The target is a phosphotyrosine protein phosphatase I domain-containing protein.

Target sequence: MTNLLFICSRNQWRSPTAEMIWRRRPGFAARSAGTSPNARKPVSPADIRWADVILVMERKHQQRLLAQFARLLEHKRLHVLDIPDDYHYMDPELVLILEAAVAPHLAQEP

Starting nanobody, numbered sequentially along the chain: AVQLQASGGGFVQPGGSLRLSCAASGFTSRPDATGWFRQAPGKEREFVSAIDSVGGFTYYADSVKGRFTISRDNSKNTVYLQMNSLRAEDTATYYCAAVQKDSETGRLKVYWGQGTQVTVSS

Co-folded model of the target and the binder:
């Protein structure tokens, strides 16, 4: 079981879509959270400890996580997907984009 | 120029099978993911299935799970959708789409193919 944590700012569209896609795949568990204190689910230390791989939508999300949780992230795999805030929840194009963006980071795991 | 050619549609009776093909050309490397979508008249385009080029992960909409199989032949740069146990509600125009990172911007870009018609009727 590989635990995936998807992060955007408000946890409204991009990261919940990624969670929905990947939680349905055998061998994966998925959570999503936001970096904003006003997010639907603000990211917590428990989320970070739970995650095997953290996937953030933009570099600014990586910067925010590192500013708040640097010690917890020291040995965590963290990847920036570079997916802009242009999509609503479960947009069909977003689904395909997330497939393309996430899979390379998982297939390289020995 | 990037081009996706979808083919293999046709008329089939309920319970029948068809195999759709999505041949890719003009990409500088294999697309990062390829997917199938469908659109019935009066409805919005919906996701059907996807396969990535790196991990070989596949994903299916709940409505087609167990009946459709997506696969890839890397030697031909072609992605297939094997459709078995077809039903009237599978009638739609089927589109393939591919995603590749744009080397100039670093962002993922979606490329669409032309549709191929699948009609399931007795």
């Amino acid at each position: 079981m590989t635990n995936l944590l998807f992060i955007c700012s408000r946890n409204q569209w991009r990261s919940p879509t990624a969670e929905m896609i990947w939680r349905r795949r055998p061998g994966f568990a998925a959570r999503s959270a936001g970096t904003s204190p006003n997010a639907r689910k603000p990211v917590s230390p428990a989320d970070i400890r739970w995650a095997d791989v953290i996937l953030v939508m933009e570099r600014k999300h990586q910067q925010r996580l590192l500013a708040q949780f640097a010690r917890l992230l020291e040995h965590k795999r963290l990847h920036v997907l570079d997916i802009p805030d242009d999509y609503h929840y479960m947009d069909p194009e977003l689904v395909l984009i997330l497939e393309a963006a996430v899979a390379p980071h998982l297939a390289q795991e020995p | 120029a990037v081009q996706l050619q979808a083919s293999g549609g046709g008329f089939v009776q309920p319970g029948g099978s068809l195999r759709l093909s999505c041949a890719a050309s003009g990409f500088t490397s294999r697309p990062d993911a390829t997917g199938w979508f469908r659109q019935a008249p009066g409805k919005e385009r919906e996701f059907v299935s996807a396969i990535d080029s790196v991990g070989g992960f596949t994903y299916y909409a709940d409505s087609v799970k167990g009946r459709f199989t997506i696969s890839r032949d890397n030697s031909k740069n072609t992605v297939y959708l094997q459709m078995n146990s077809l039903r009237a509600e599978d009638t739609a125009t089927y589109y393939c789409a591919a995603v590749q990172k744009d080397s100039e911007t670093g962002r993922l870009k979606v490329y669409w193919g032309q549709g191929t018609q699948v009609t399931v009727s007795s």

All structures and outcomes here are computed rather than measured, so read every effect on binding as a prediction.

## Candidate 1

Q: What do G35L, Y59L and L108K do to the nanobody?

A: The candidate scores below the start, which remains the incumbent. Y59 in CDR2 had rested against target I21, R24 and V95, and L108 in CDR3 against target I97, A100 and A101. No reliable pose emerges, and the three effects cannot be separated.

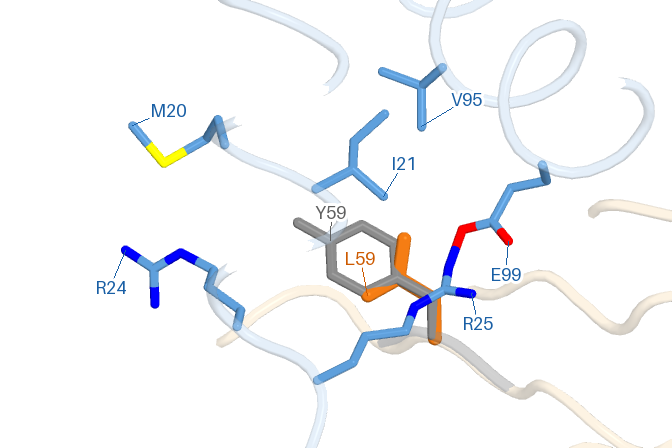
Y59L on the earlier pose, with the old side chain gray, the new one orange, and target M20, I21, R24, R25, V95 and E99 blue. Here and below, any dashes link polar atoms that lie close in one sampled model; the description keeps to bonds found in a majority of the models.

## Candidate 2

Q: How does V110G in CDR3 fare?

A: It scores below the incumbent. Valine had leaned on E93 and I97 in a target helix. Glycine has no side chain to offer them, which may explain why the binder's placement becomes uncertain.

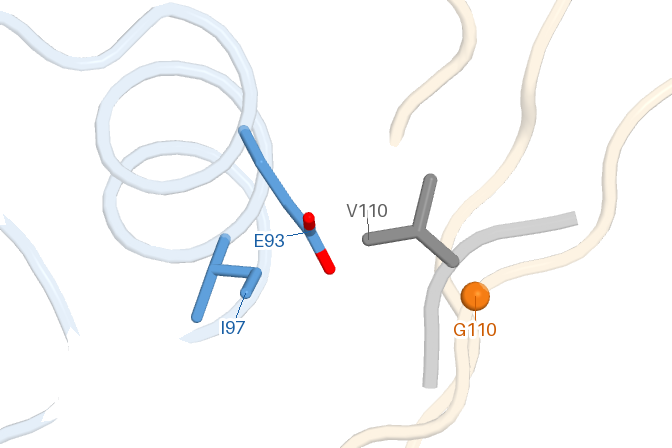
V110G beside target E93 and I97.

## Candidate 3

Q: What about V110I?

A: This scores above the incumbent and replaces it. Isoleucine meets the same target residues, E93 and I97, and its extra carbon probably fills the space better. The gain comes even though binder W112 loses its hydrogen bond to target E93.

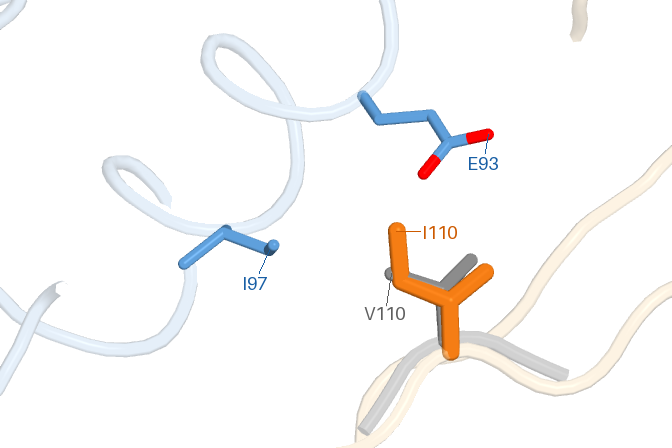
V110I beside target E93 and I97.

## Candidate 4

Q: What happens with L108T?

A: It scores far below the incumbent. Leucine had covered target A100 and A101, while the threonine variant has no dependable pose. Lost nonpolar contact is a plausible cause, at least with the rest of the binder unchanged.

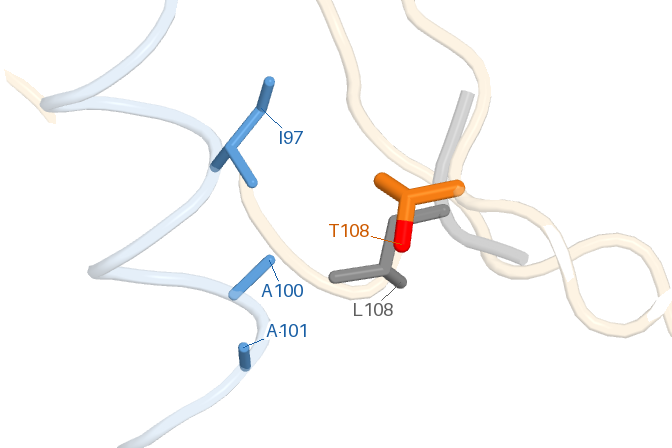
L108T with target I97, A100 and A101.

## Candidate 5

Q: How do V54F, T58Y and L108D fare together?

A: They score above the incumbent, and all three carry forward. In CDR2, F54 adds target A103 to valine's contact with P104, while position 58 still only grazes the target. D108 trades target A100 and A101 for I97. The new ring may offset losing leucine, but no change is isolated.

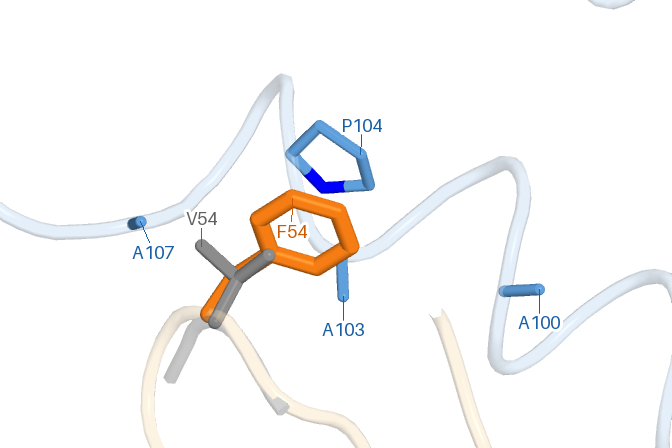
V54F with target A100, A103, P104 and A107.

## Candidate 6

Q: What follows from F57R, A97W and A98M?

A: The result scores far below the incumbent, with no convincing pose. F57 had nestled among target W22, F28, A103 and L106, a hydrophobic patch that likely suits arginine poorly. The two CDR3 alanines had little or no target contact, though enlarging them could disturb the loop.

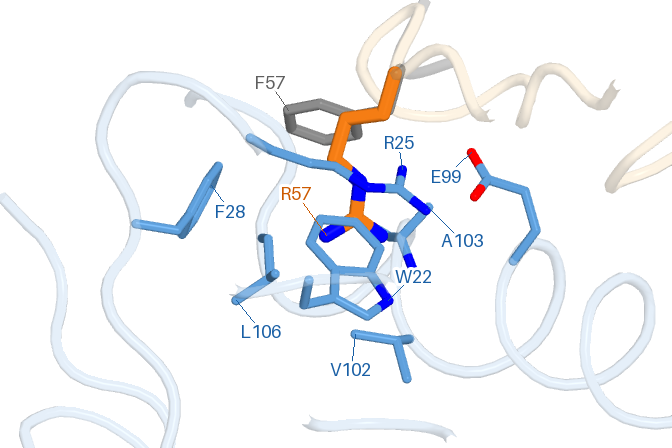
F57R on the earlier pose, with target W22, R25, F28, A103 and L106.

## Candidate 7

Q: How does CDR2 respond to F54P, G55L and F57E?

A: This candidate scores far below the incumbent. P54 keeps target A103 and P104, and L55 gains W22, A103, L106 and A107. E57, however, gives up the hydrophobic patch and merely brushes target R25. Losing the ring at 57 may outweigh what leucine adds.

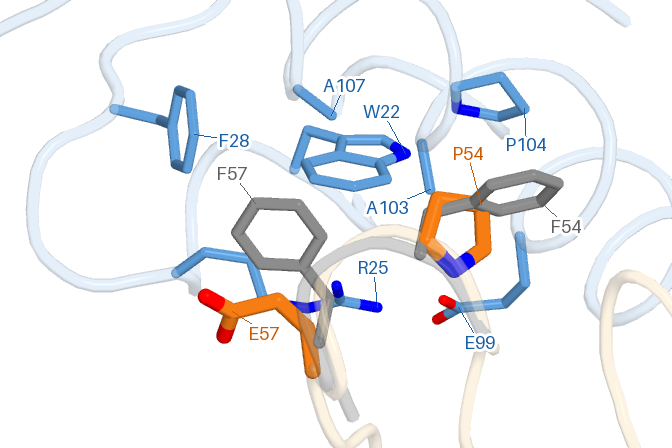
F57E and F54P with target W22, R25, F28, A103 and P104.

## Candidate 8

Q: Where do G35R, F57M and Y59W land?

A: They score far below the incumbent, and the binder cannot be placed reliably. Two CDR2 aromatic contacts are altered at once, while a long, charged arginine replaces a CDR1 glycine close to target L96. Any of these could contribute.

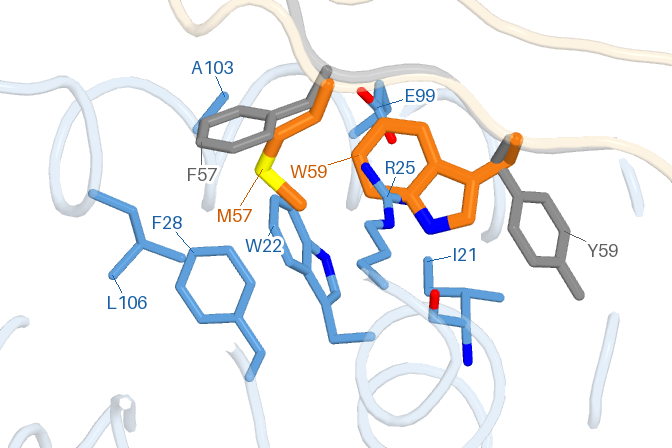
Y59W and F57M on the earlier pose, with target I21, W22, R25, F28 and L106.

## Candidate 9

Q: What is the effect of A33P, A98E and I110V?

A: The trio scores far below the incumbent and yields no trustworthy pose. Valine supported an interface at the start, so suspicion falls more on the others. Proline could distort CDR1 where A33 met target E99 and A100, and glutamate could unsettle CDR3.

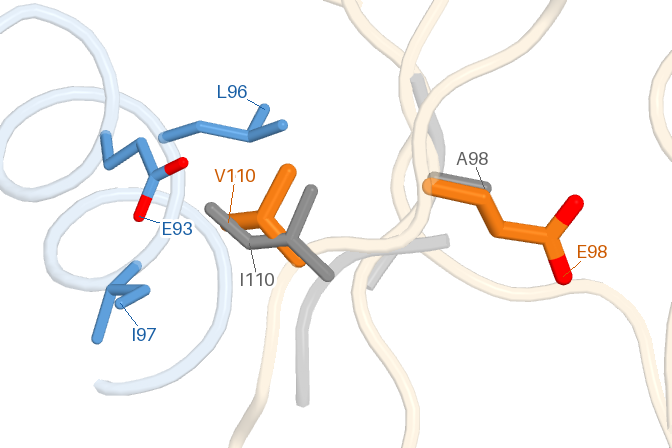
I110V and A98E with target E93, L96 and I97.

## Candidate 10

Q: What do D52Y, A98M and I110Y bring?

A: Together they score far below the incumbent. Replacing D52 removes a negative charge near target E99, which might seem helpful, yet the pose becomes uncertain. Three larger side chains may be more than the binder or its interface can accommodate.

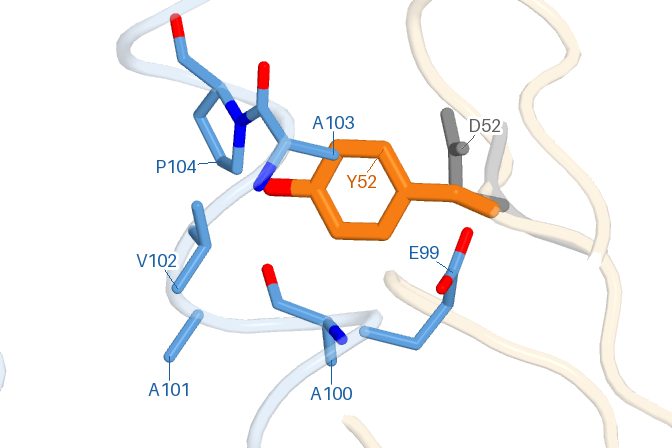
D52Y on the earlier pose, beside target E99 through P104.

## Candidate 11

Q: How about F57L, Y58F and Y59F?

A: This set scores below the incumbent. F59 retains target I21, R25 and V95 and adds R24, and position 58 stays peripheral. L57 only skims the patch that phenylalanine occupied, suggesting that this site needs a ring's size and shape as well as hydrophobicity.

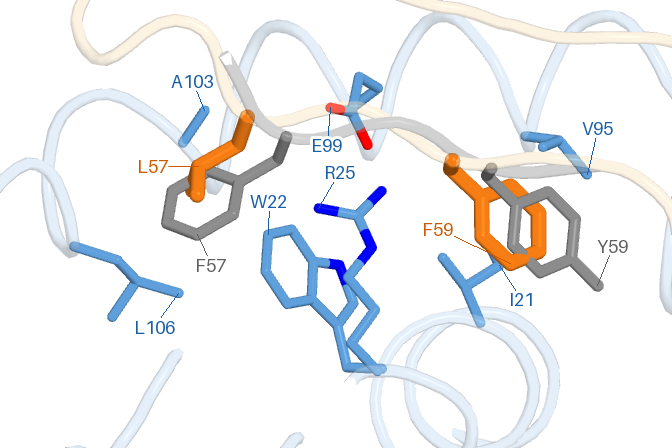
F57L and Y59F with target I21, W22, R25, V95, A103 and L106.

## Candidate 12

Q: What comes of F54T, Y58T and D108L?

A: The candidate scores about level with the incumbent, which stays. L108 regains target A100 and A101, while T54 loses the contacts with target A103 and P104. The gain and the loss may cancel.

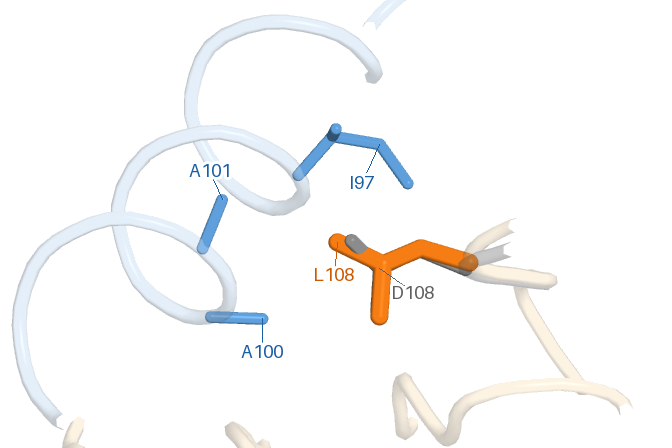
D108L with target I97, A100 and A101.

## Candidate 13

Q: And G55F with Y58T and D108L?

A: This combination scores above the incumbent and takes its place. Where glycine just reached target A107, F55 lies against A103, L106 and A107. T58 makes a backbone hydrogen bond to target R25, and L108 again covers target I97, A100 and A101. F57 exchanges target A103 for R25.

Candidate 12 shares T58 and L108, so the advantage appears to come from having phenylalanines at 54 and 55.

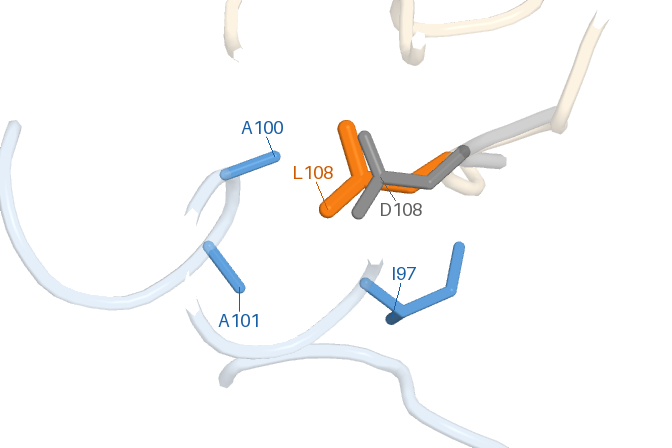
D108L against target I97, A100 and A101.

## Candidate 14

Q: What does I110N do alone?

A: It scores far below the incumbent. N110 keeps target I97 but loses E93. Binder F37 also loses target E93, and L108 loses target I97, so isoleucine seems to support a nonpolar cluster that a polar amide cannot sustain.

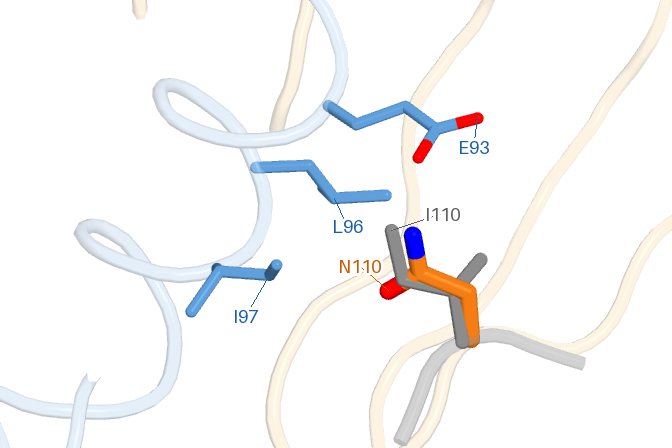
I110N with target E93, L96 and I97.

## Candidate 15

Q: How do G35K, F57K and I110T compare?

A: They score far below the incumbent, leaving no clear pose. Lysine replaces the ring that met target W22, R25 and F28, another lysine arrives near target L96, and position 110 turns polar. Several mismatches probably add up.

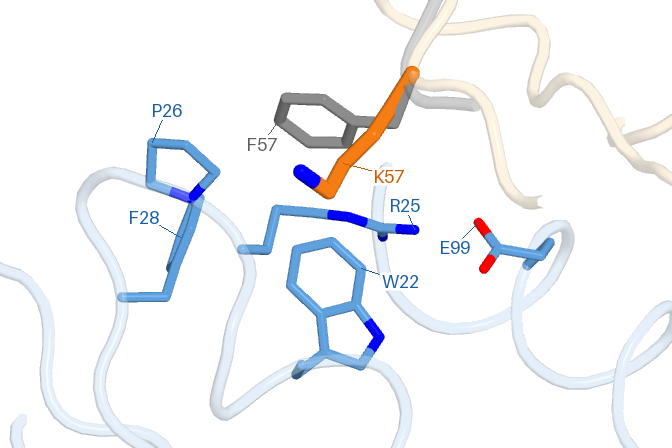
F57K on the earlier pose, with target W22, R25, P26, F28 and E99.

## Candidate 16

Q: What results from A33I, Y59V and L108F?

A: The candidate scores far below the incumbent, and its placement is unresolved. All three new residues are hydrophobic, so shape may be the problem. V59 could fall short of target I21 and V95, while I33 and F108 could crowd target A100.

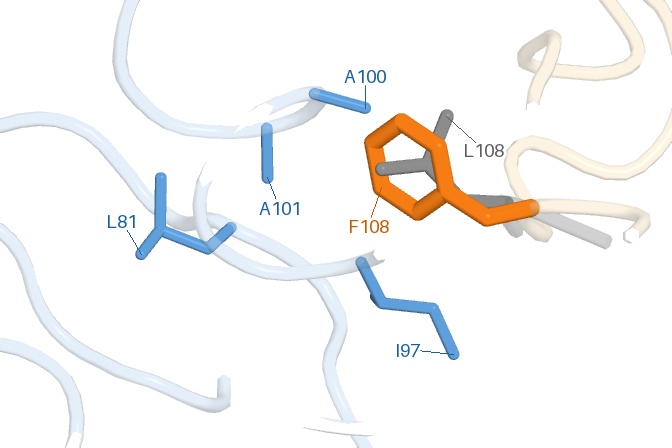
L108F with target L81, I97, A100 and A101.

## What this target wants

The best design is candidate 13, which carries V54F, G55F and V110I. It scores far above the start and has a confidently predicted interface.

Final sequence: AVQLQASGGGFVQPGGSLRLSCAASGFTSRPDATGWFRQAPGKEREFVSAIDSFFGFTYYADSVKGRFTISRDNSKNTVYLQMNSLRAEDTATYYCAAVQKDSETGRLKIYWGQGTQVTVSS

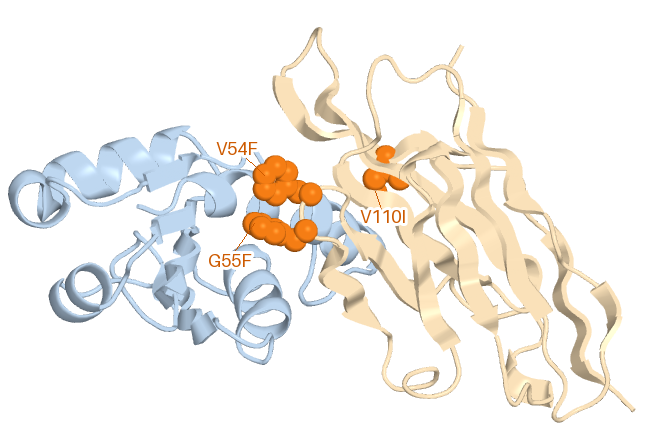
The final complex, with the target pale blue, the binder pale orange and side chains that differ from the start as orange spheres.

The predictions favor well-fitted nonpolar side chains along the target's helices. In CDR2, that means F57 against target W22, R25 and F28, Y59 against I21 and V95, and phenylalanines at 54 and 55 covering A103, L106 and A107 between them.

In CDR3, they favor isoleucine at 110 against target E93 and I97. Leucine at 108 fits target I97, A100 and A101, although aspartate is tolerated in one combination. Binder V99, CDR1 residues D32 and A33, and framework residues F37, F47 and W112 fill out the contacts from target P92 to A100.

The predictions argue against glycine or asparagine at 110 and threonine at 108. On the weaker evidence of combined changes, they also favor keeping the ring at 57 and leaving binder positions 33, 35, 97 and 98 small.